Biochemist: The target is an MGMT family protein from Methanosphaera sp.: MPDIVTKKQNYGKIAFHGVVEEKHPDKEIFQLMSDIKNVILGKEVSFDISKFDFSDLTDFQKKVLIKQSEVPFGKVTSYKKLAEMIGKPKSARPVANVLSNNLFPLVIPCHRTVRSDWTVGGYAGNAEGYYKQFILEKEGITIKNGIVSKQFRYPEDPNFKSI

The starting minibinder is: MSIEELIEAVIELLEDLDDFEADLVFKAARPIVLKNFDPDEVEEFVEIIEKYIKRRRRRRRRR

Modelled complex:
């Protein structure tokens, strides 16, 4: 008899959870990569994060990721501003840690959060800094010498909008 | 579709991107794919796409 029956079918399907039979991994992977392609081409793509499994996250981690998902296309926030927006203004470093472990990059748009001095890349030459600037510029954001221009900063400064 | 058909479809999807763009799409997708699917099913896919991106960089730079 072929080994096929004695290998995979002895485990049945992938048995680590009661997976929904409607799940189609090949279609899901292709759609994910197609949507990410559109993001890096600078197209506004909407993801439904309510379908994501956040059950392993703390309340703080959920608040950070949800608030991050609310940063609009074409705008940039900072770790400090994001911490302020979730009501924890002294927590910029913990916010950065949550975003550095974001398992949904670009889908939850962590590329739209930069350092508190509005620089895109880290001083250590972080490879993510190079990708952040590329994607942000595709969204139409002006970055000069690694610094995000004021008109794209989120939340908007009320005094800047006076014009 | 089979894993082989998925690989072919993804290569087609990436073909009109430059090398930097294709690398970025793959790097962004990789952790999500690895988290949400059976490792045995997706490790080969990930390895093959990674090799494809590396090979196209070498070929296109020779031009």
């Amino acid at each position: 008899m072929p080994d096929i029956v004695t290998k995979k079918q002895n485990y049945g399907k992938i048995a680590f959870h009661g997976v929904v039979e409607e799940k189609h991994p090949d279609k899901e992977i292709f759609q994910l990569m197609s949507d990410i392609k559109n993001v890096i081409l600078g197209k506004e793509v909407s993801f439904d994060i309510s379908k994501f499994d956040f059950s392993d996250l703390t309340d703080f981690q959920k608040k950070v990721l949800i608030k991050q998902s609310e940063v609009p296309f074409g705008k940039v926030t900072s770790y400090k501003k994001l911490a302020e927006m979730i009501g924890k203004p002294k927590s910029a470093r913990p916010v950065a840690n949550v975003l550095s472990n974001n398992l949904f990059p670009l889908v939850i748009p962590c590329h739209r959060t930069v350092r508190s001095d509005w620089t895109v890349g880290g001083y250590a030459g972080n490879a993510e800094g190079y990708y952040k600037q590329f994607i942000l510029e595709k969204e139409g954001i002006t970055i000069k010498n690694g610094i995000v221009s004021k008109q794209f900063r989120y939340p908007e400064d009320p005094n800047f909008k006076s014009i | 579709m089979s894993i082989e058909e998925l690989i072919e479809a993804v290569i087609e999807l990436l073909e009109d991107l430059d090398d930097f763009e294709a690398d970025l799409v793959f790097k962004a997708a990789r952790p999500i794919v690895l988290k949400n699917f059976d490792p045995d099913e997706v490790e080969e896919f990930v390895e093959i796409i990674e090799k494809y991106i590396k090979r196209r960089r070498r070929r296109r730079r020779r031009r």

Structural biologist: Every structure and binding outcome here is computed, with nothing measured experimentally.

Biochemist: What happens with Phe37Tyr, Asp38Ser and Phe45His?

Structural biologist: The binder's loop residue Phe37 touches target Pro25, Glu28 and Ile29, while Asp38 has no steady partner. Phe45, in helix 3, meets target Ile29 and Met33. The mutant is predicted to strengthen binding and becomes the incumbent. Tyr37 hydrogen-bonds to target Glu28, His45 meets target Asp26 and Ile29, and Ser38 stays free. Polar rings may suit this partly acidic patch, though no swap is isolated.

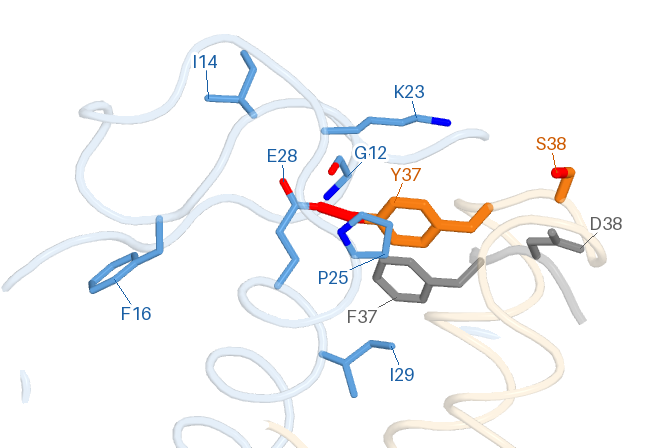
Phe37Tyr and Asp38Ser near target Pro25, Glu28 and Ile29, with old side chains gray, new ones orange and target residues blue. The close-ups each come from a single predicted structure, whose polar contacts are dashed; only those that persist from model to model count as bonds in the text.

Biochemist: And Phe20Trp with Glu21Ala, in helix 2?

Structural biologist: Phe20 lies against target Tyr130, Tyr131 and Phe134, and Glu21 against target Ile40 and Phe134. Together the swaps are predicted to strengthen binding, so both join the incumbent. Trp20 spans target Tyr131, Phe134 and Ile135, while Ala21 keeps target Ile40. A broader ring and one less charge plausibly suit this hydrophobic surface.

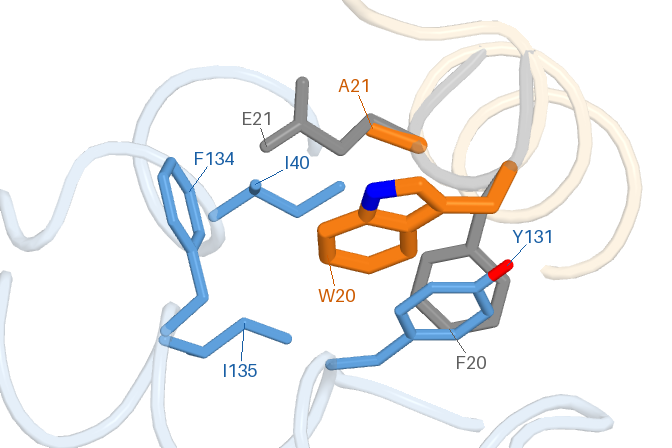
Phe20Trp and Glu21Ala beside target Ile40, Tyr131, Phe134 and Ile135, with the old binder overlaid on the new pose.

Biochemist: How about Ala9Tyr, Leu14Met and Leu17Ala?

Structural biologist: In helix 1, Ala9 touches target Phe30 and Leu14 grazes target Met33; the loop's Leu17 rests on target Lys37. This combination is predicted to weaken binding greatly, leaving the incumbent in place. No reliable pose emerges, so crowding by tyrosine is only a guess.

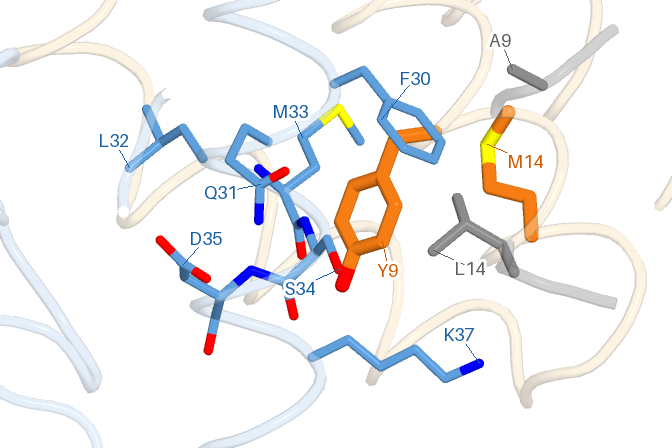
Ala9Tyr and Leu14Met, overlaid on the earlier pose, near target Phe30, Met33 and Lys37.

Biochemist: What do Leu13Arg, Trp20Tyr and Ile49Val do?

Structural biologist: Leu13, in helix 1, nestles among target Phe30, Met33, Ser34 and Lys37. Trp20 covers the target's aromatic patch, and helix 3's Ile49 touches target Met33. They are predicted to weaken binding sharply. The binder shifts, Arg13 and Val49 both lose target Met33, and Tyr20 loses target Phe134 and Ile135. Reduced hydrophobic coverage is a likely cause.

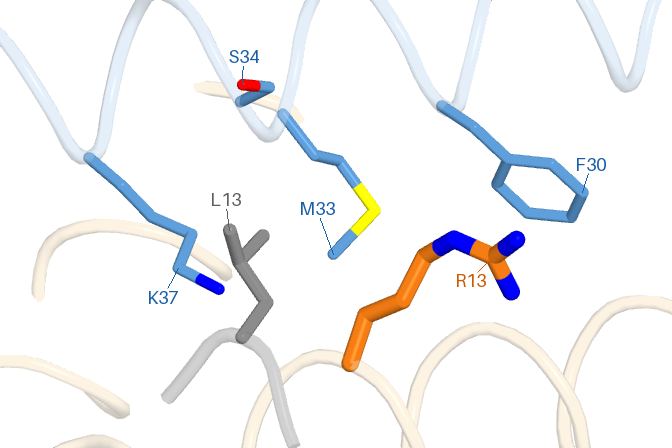
Leu13Arg beside target Phe30, Met33, Ser34 and Lys37.

Biochemist: What about Leu6Ile, Val10His and Tyr37Arg?

Structural biologist: In helix 1, Leu6 meets target Asp26 and Phe30, and Val10 target Met33. Tyr37 touches target Lys23, Pro25 and Glu28. The mutant is predicted to weaken binding severely. In a shifted pose, His10 keeps its partner, but Ile6 disengages and Arg37 only brushes target Ile29. Arginine apparently fails to replace the ring and its hydrogen bond.

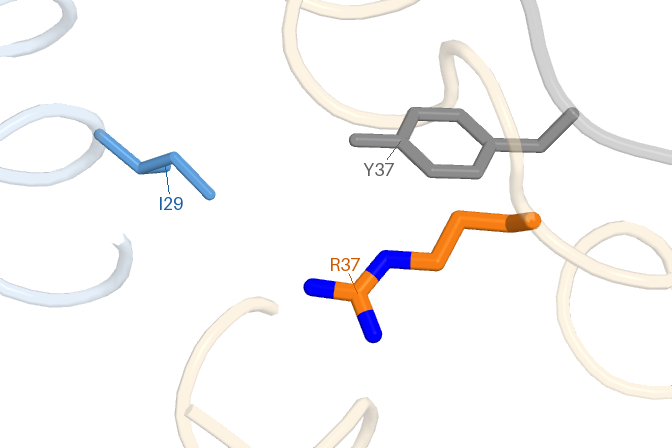
Tyr37Arg near target Ile29, with the old binder overlaid on the new pose.

Biochemist: Suppose helix 2 takes Leu24Ala, Val25Ile and Phe26Ser?

Structural biologist: Leu24 sits among target Ile40, Pro105, Leu106, Tyr123 and Ala124. Val25 meets target Met33, Ile36 and Lys37, and Phe26 also touches that methionine. The set is predicted to weaken binding greatly. Ile25 adds target Ile40, but Ala24 and Ser26 scarcely reach the target, probably leaving hydrophobic space unfilled.

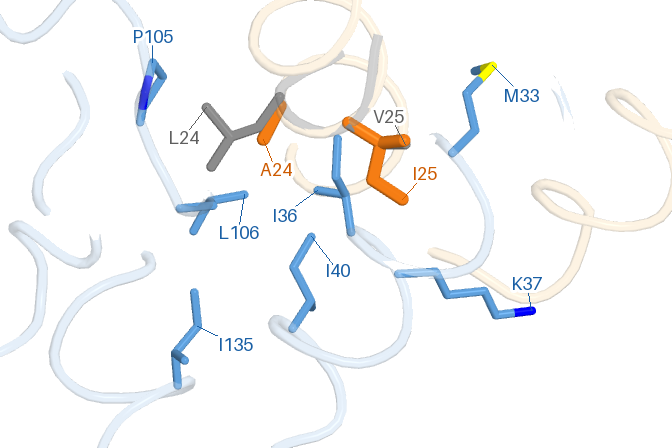
Val25Ile and Leu24Ala among target Met33, Ile36, Ile40, Pro105 and Leu106.

Biochemist: Where do Asp18Ser, Ile32Val and Ile49Met lead?

Structural biologist: The loop's Asp18 has no steady partner. Ile32, in helix 2, reaches target Leu32, Phe52, Phe104 and Val107, and Ile49 touches target Met33. The swaps are predicted to weaken binding considerably. Ser18 stays free, Met49 disengages, and Val32 loses target Phe104 and Val107. Valine may be too short for that pocket.

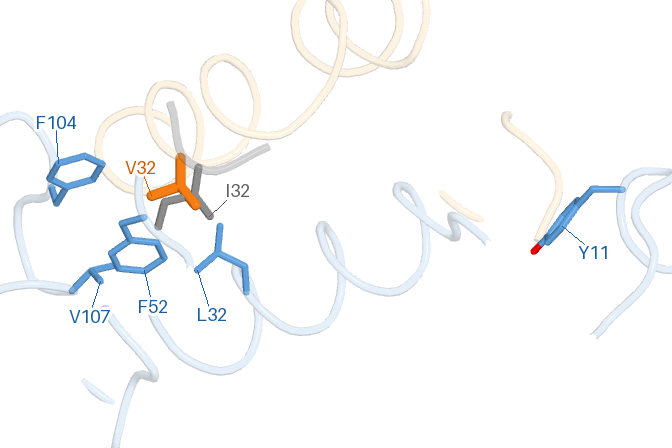
Ile32Val among target Leu32, Phe52, Phe104 and Val107.

Biochemist: And Val10Trp with Glu41Phe?

Structural biologist: Val10 rests on target Met33, and Glu41, in helix 3, forms a salt bridge with target Lys23. The pair is predicted to weaken binding. Trp10 adds target Phe30 and Phe41 finds target Pro25 and Ile29, but the binder's Met1 and Leu6 lose contacts. The added bulk may displace the start of helix 1.

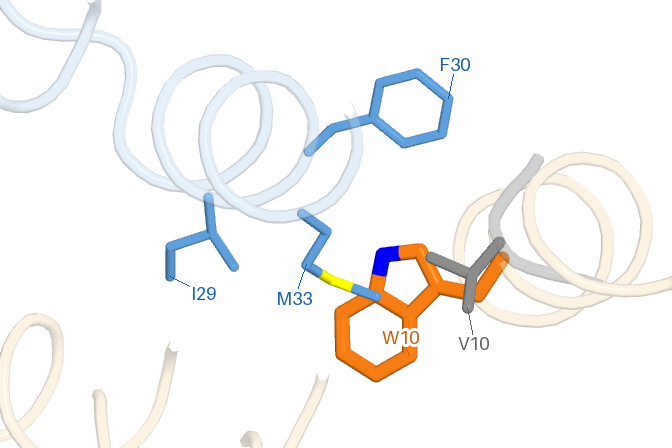
Val10Trp beside target Ile29, Phe30 and Met33.

Biochemist: What follows from Leu13Tyr, Val25Leu and Asn36Ala?

Structural biologist: Leu13 and Val25 both touch target Met33 and Lys37, while Asn36, in helix 2, skims target Tyr11 and Lys23. This mutant is predicted to weaken binding markedly. The binder moves, Tyr13 keeps only target Phe30, Leu25 loses target Lys37, and Ala36 remains peripheral. The larger side chains may fit poorly against the target helix.

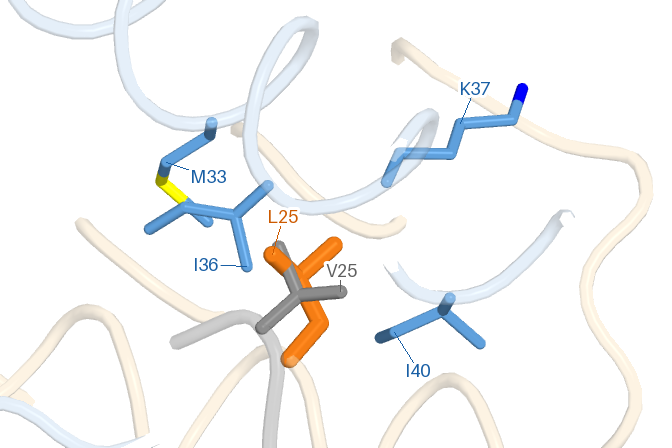
Val25Leu beside target Met33, Ile36, Lys37 and Ile40.

Biochemist: How do Trp20Phe and Leu24Ile fare?

Structural biologist: Trp20 covers target Tyr131, Phe134 and Ile135, and Leu24 fills the hollow by target Pro105 and Leu106. The pair is predicted to weaken binding greatly. The pose shifts, leaving Phe20 on target Tyr130 and Tyr131, and Ile24 on target Tyr131 alone. Phenylalanine is the starting residue, so isoleucine's branching near the backbone may explain much of the loss.

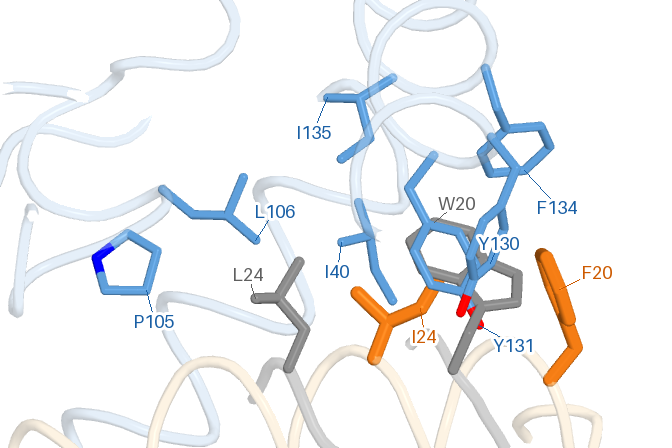
Leu24Ile and Trp20Phe near target Pro105, Leu106, Tyr131 and Phe134.

Biochemist: What of Asp16Gln and Glu41Gln?

Structural biologist: The loop's Asp16 forms a salt bridge with target Lys37, as Glu41 does with target Lys23. Neutralizing both is predicted to weaken binding substantially. Gln16 retains a hydrogen bond, Gln41 moves to target Tyr11, and Leu13 loses its backbone hydrogen bond to target Lys37. A weaker hold on that lysine may contribute.

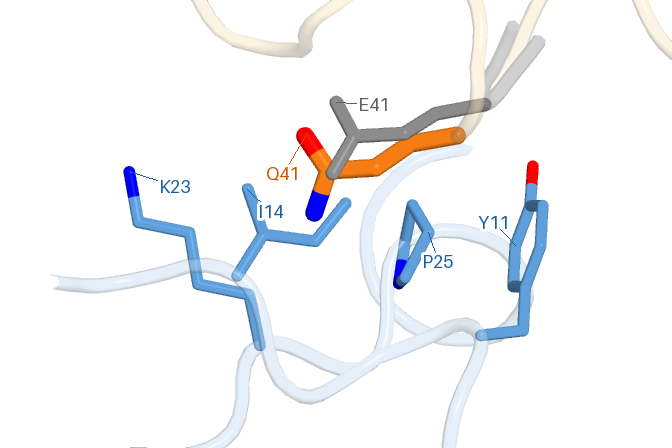
Glu41Gln near target Tyr11, Ile14, Lys23 and Pro25.

Biochemist: And Leu13Ile with Lys35Glu?

Structural biologist: Leu13 sits between target Phe30, Met33, Ser34 and Lys37, while Lys35, in helix 2, pairs with target Asp53. These swaps are predicted to weaken binding sharply. Ile13 loses the methionine, and Glu35 puts a negative charge beside the aspartate. Repulsion and poorer packing could both matter.

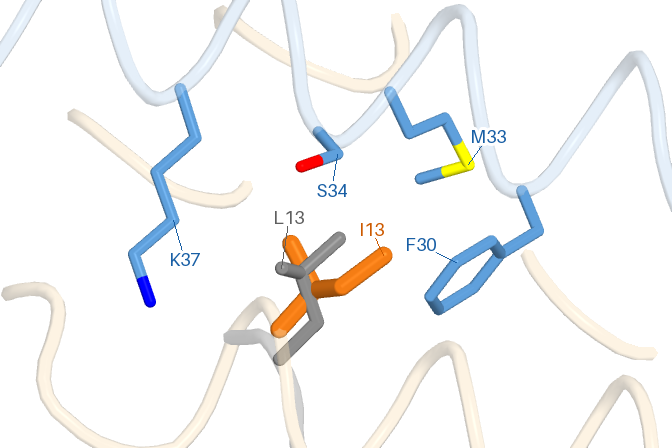
Leu13Ile beside target Phe30, Met33, Ser34 and Lys37.

Biochemist: What happens with Ala21Leu, Leu24Tyr and Glu41Lys?

Structural biologist: Ala21 touches target Ile40, Leu24 occupies the adjoining hollow, and Glu41 pairs with target Lys23. The mutant is predicted to leave binding about the same, so the incumbent stays. Leu21 adds target Tyr131 and Phe134, Tyr24 meets target Pro105, Leu106 and Ile135, and Lys41 grazes target Pro25. The salt bridge seems dispensable here, perhaps offset by new packing.

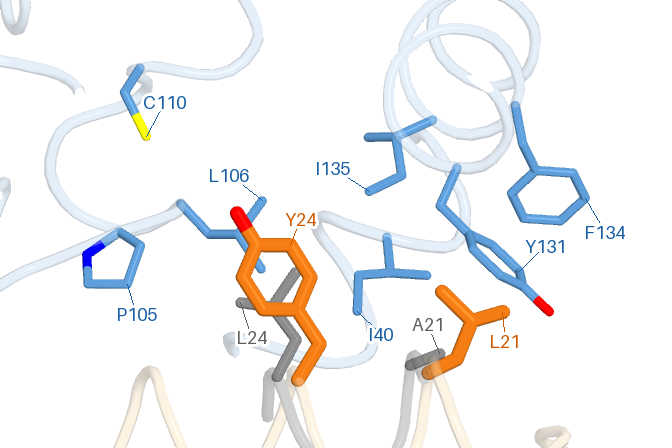
Leu24Tyr and Ala21Leu among target Ile40, Pro105, Leu106, Tyr131, Phe134 and Ile135.

Biochemist: How about Leu13Asp and Glu41Leu?

Structural biologist: Leu13 bridges target Phe30, Met33, Ser34 and Lys37, and Glu41 engages target Lys23. The swaps are predicted to weaken binding. In a shifted pose, Asp13 touches only target Lys37, forming a salt bridge, and Leu41 finds target Ile29. These gains may only partly repay the lost contacts.

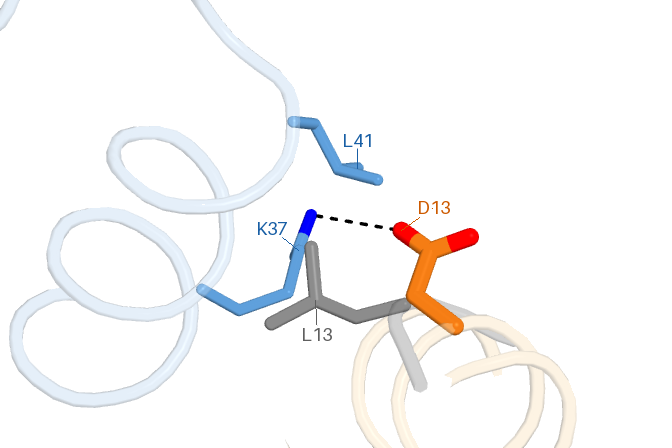
Leu13Asp near target Lys37 and Leu41, with the old binder overlaid on the new pose.

Biochemist: What do Leu14Ile, Ala21Pro and Leu24Lys do?

Structural biologist: Leu14 skims target Met33, while Ala21 and Leu24 share target Ile40. The combination is predicted to weaken binding severely, and no dependable pose is found. Proline might disturb helix 2, and lysine would bring charge into a hydrophobic hollow, but both explanations are conjecture.

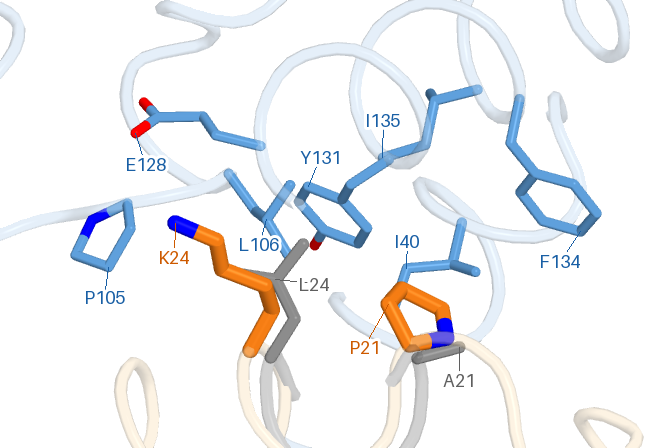
Leu24Lys and Ala21Pro near target Ile40, Pro105, Leu106 and Phe134.

Biochemist: And Leu6Gly with Trp20Glu?

Structural biologist: Leu6 lies on target Asp26 and Phe30, and Trp20 on target Tyr131, Phe134 and Ile135. The mutant is predicted to weaken binding greatly. Gly6 just brushes the aspartate, and Glu20 keeps only the tyrosine, with a backbone hydrogen bond. Both ends of the interface probably lose useful hydrophobic cover.

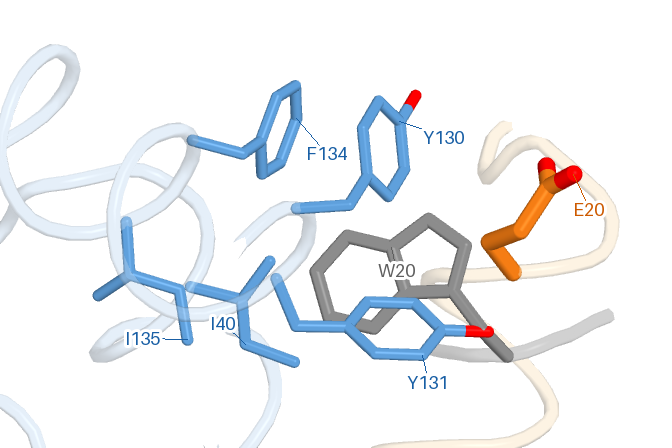
Trp20Glu beside target Tyr131, Phe134 and Ile135.

Biochemist: What comes of Leu6Pro, Phe26Asn and Tyr37Leu?

Structural biologist: Leu6 touches target Asp26 and Phe30, Phe26 meets target Met33, and Tyr37 hydrogen-bonds to target Glu28. Together they are predicted to weaken binding considerably. Pro6 loses the phenylalanine, Asn26 hardly reaches the methionine, and Leu37 meets target Pro25 and Ile29 without the hydrogen bond. Proline may also distort helix 1.

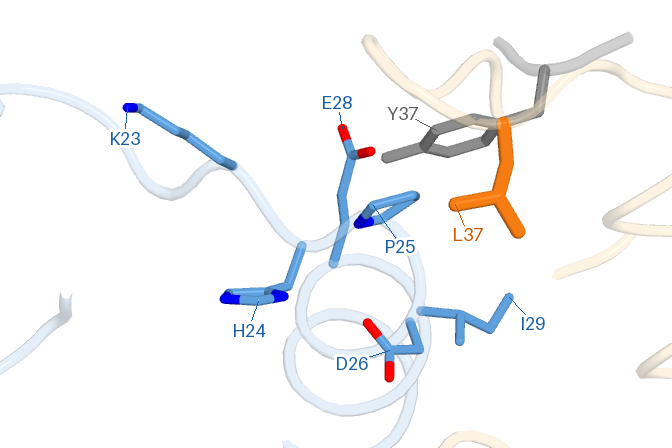
Tyr37Leu near target Lys23, Pro25, Glu28 and Ile29.

Biochemist: How about Leu13Tyr, Pro31Thr and Glu41Ala?

Structural biologist: Leu13 nestles by target Phe30 and Met33, helix 2's Pro31 grazes target Leu103, and Glu41 pairs with target Lys23. This mutant is predicted to weaken binding greatly. Without a trustworthy pose, contacts cannot explain it, although both mutants carrying Tyr13 fare poorly.

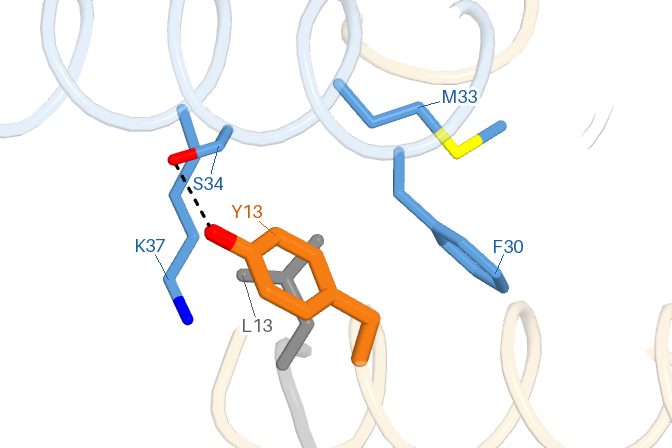
Leu13Tyr beside target Phe30, Met33, Ser34 and Lys37.

Biochemist: Which design comes out best overall?

Structural biologist: The incumbent carrying Phe20Trp, Glu21Ala, Phe37Tyr, Asp38Ser and Phe45His. It has a confidently modelled interface and is predicted to strengthen binding over the start: MSIEELIEAVIELLEDLDDWAADLVFKAARPIVLKNYSPDEVEEHVEIIEKYIKRRRRRRRRR

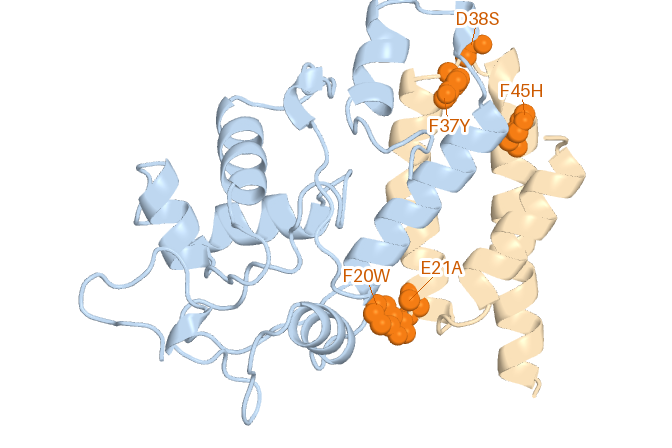
The final complex, with the target pale blue, the binder pale orange and side chains differing from the start as orange spheres.

Biochemist: So what does this target want from a binder?

Structural biologist: The predictions favor well-fitted hydrophobic side chains along the target helix bearing Phe30, Met33 and Lys37: the binder's Leu6, Val10, Leu13, Val25 and Phe26, joined by Ile49. They also favor tryptophan at binder position 20 against target Tyr131, Phe134 and Ile135, and isoleucine at 32 reaching target Phe104 and Val107. Position 24 suits leucine beside target Pro105 and Leu106, though tyrosine is tolerated alongside Leu21 and Lys41.

Around that core, they favor the binder's Tyr37 bonding to target Glu28, His45 near target Asp26, Asp16 opposite target Lys37, and Lys35 opposite target Asp53. Glu41 looks more negotiable.

Since every mutant combines swaps, individual preferences remain inferences. Still, the predictions argue against replacing Leu13, shrinking the hydrophobic anchors, putting charge at 20 or 24, adding helical prolines, or facing target Asp53 with another acid.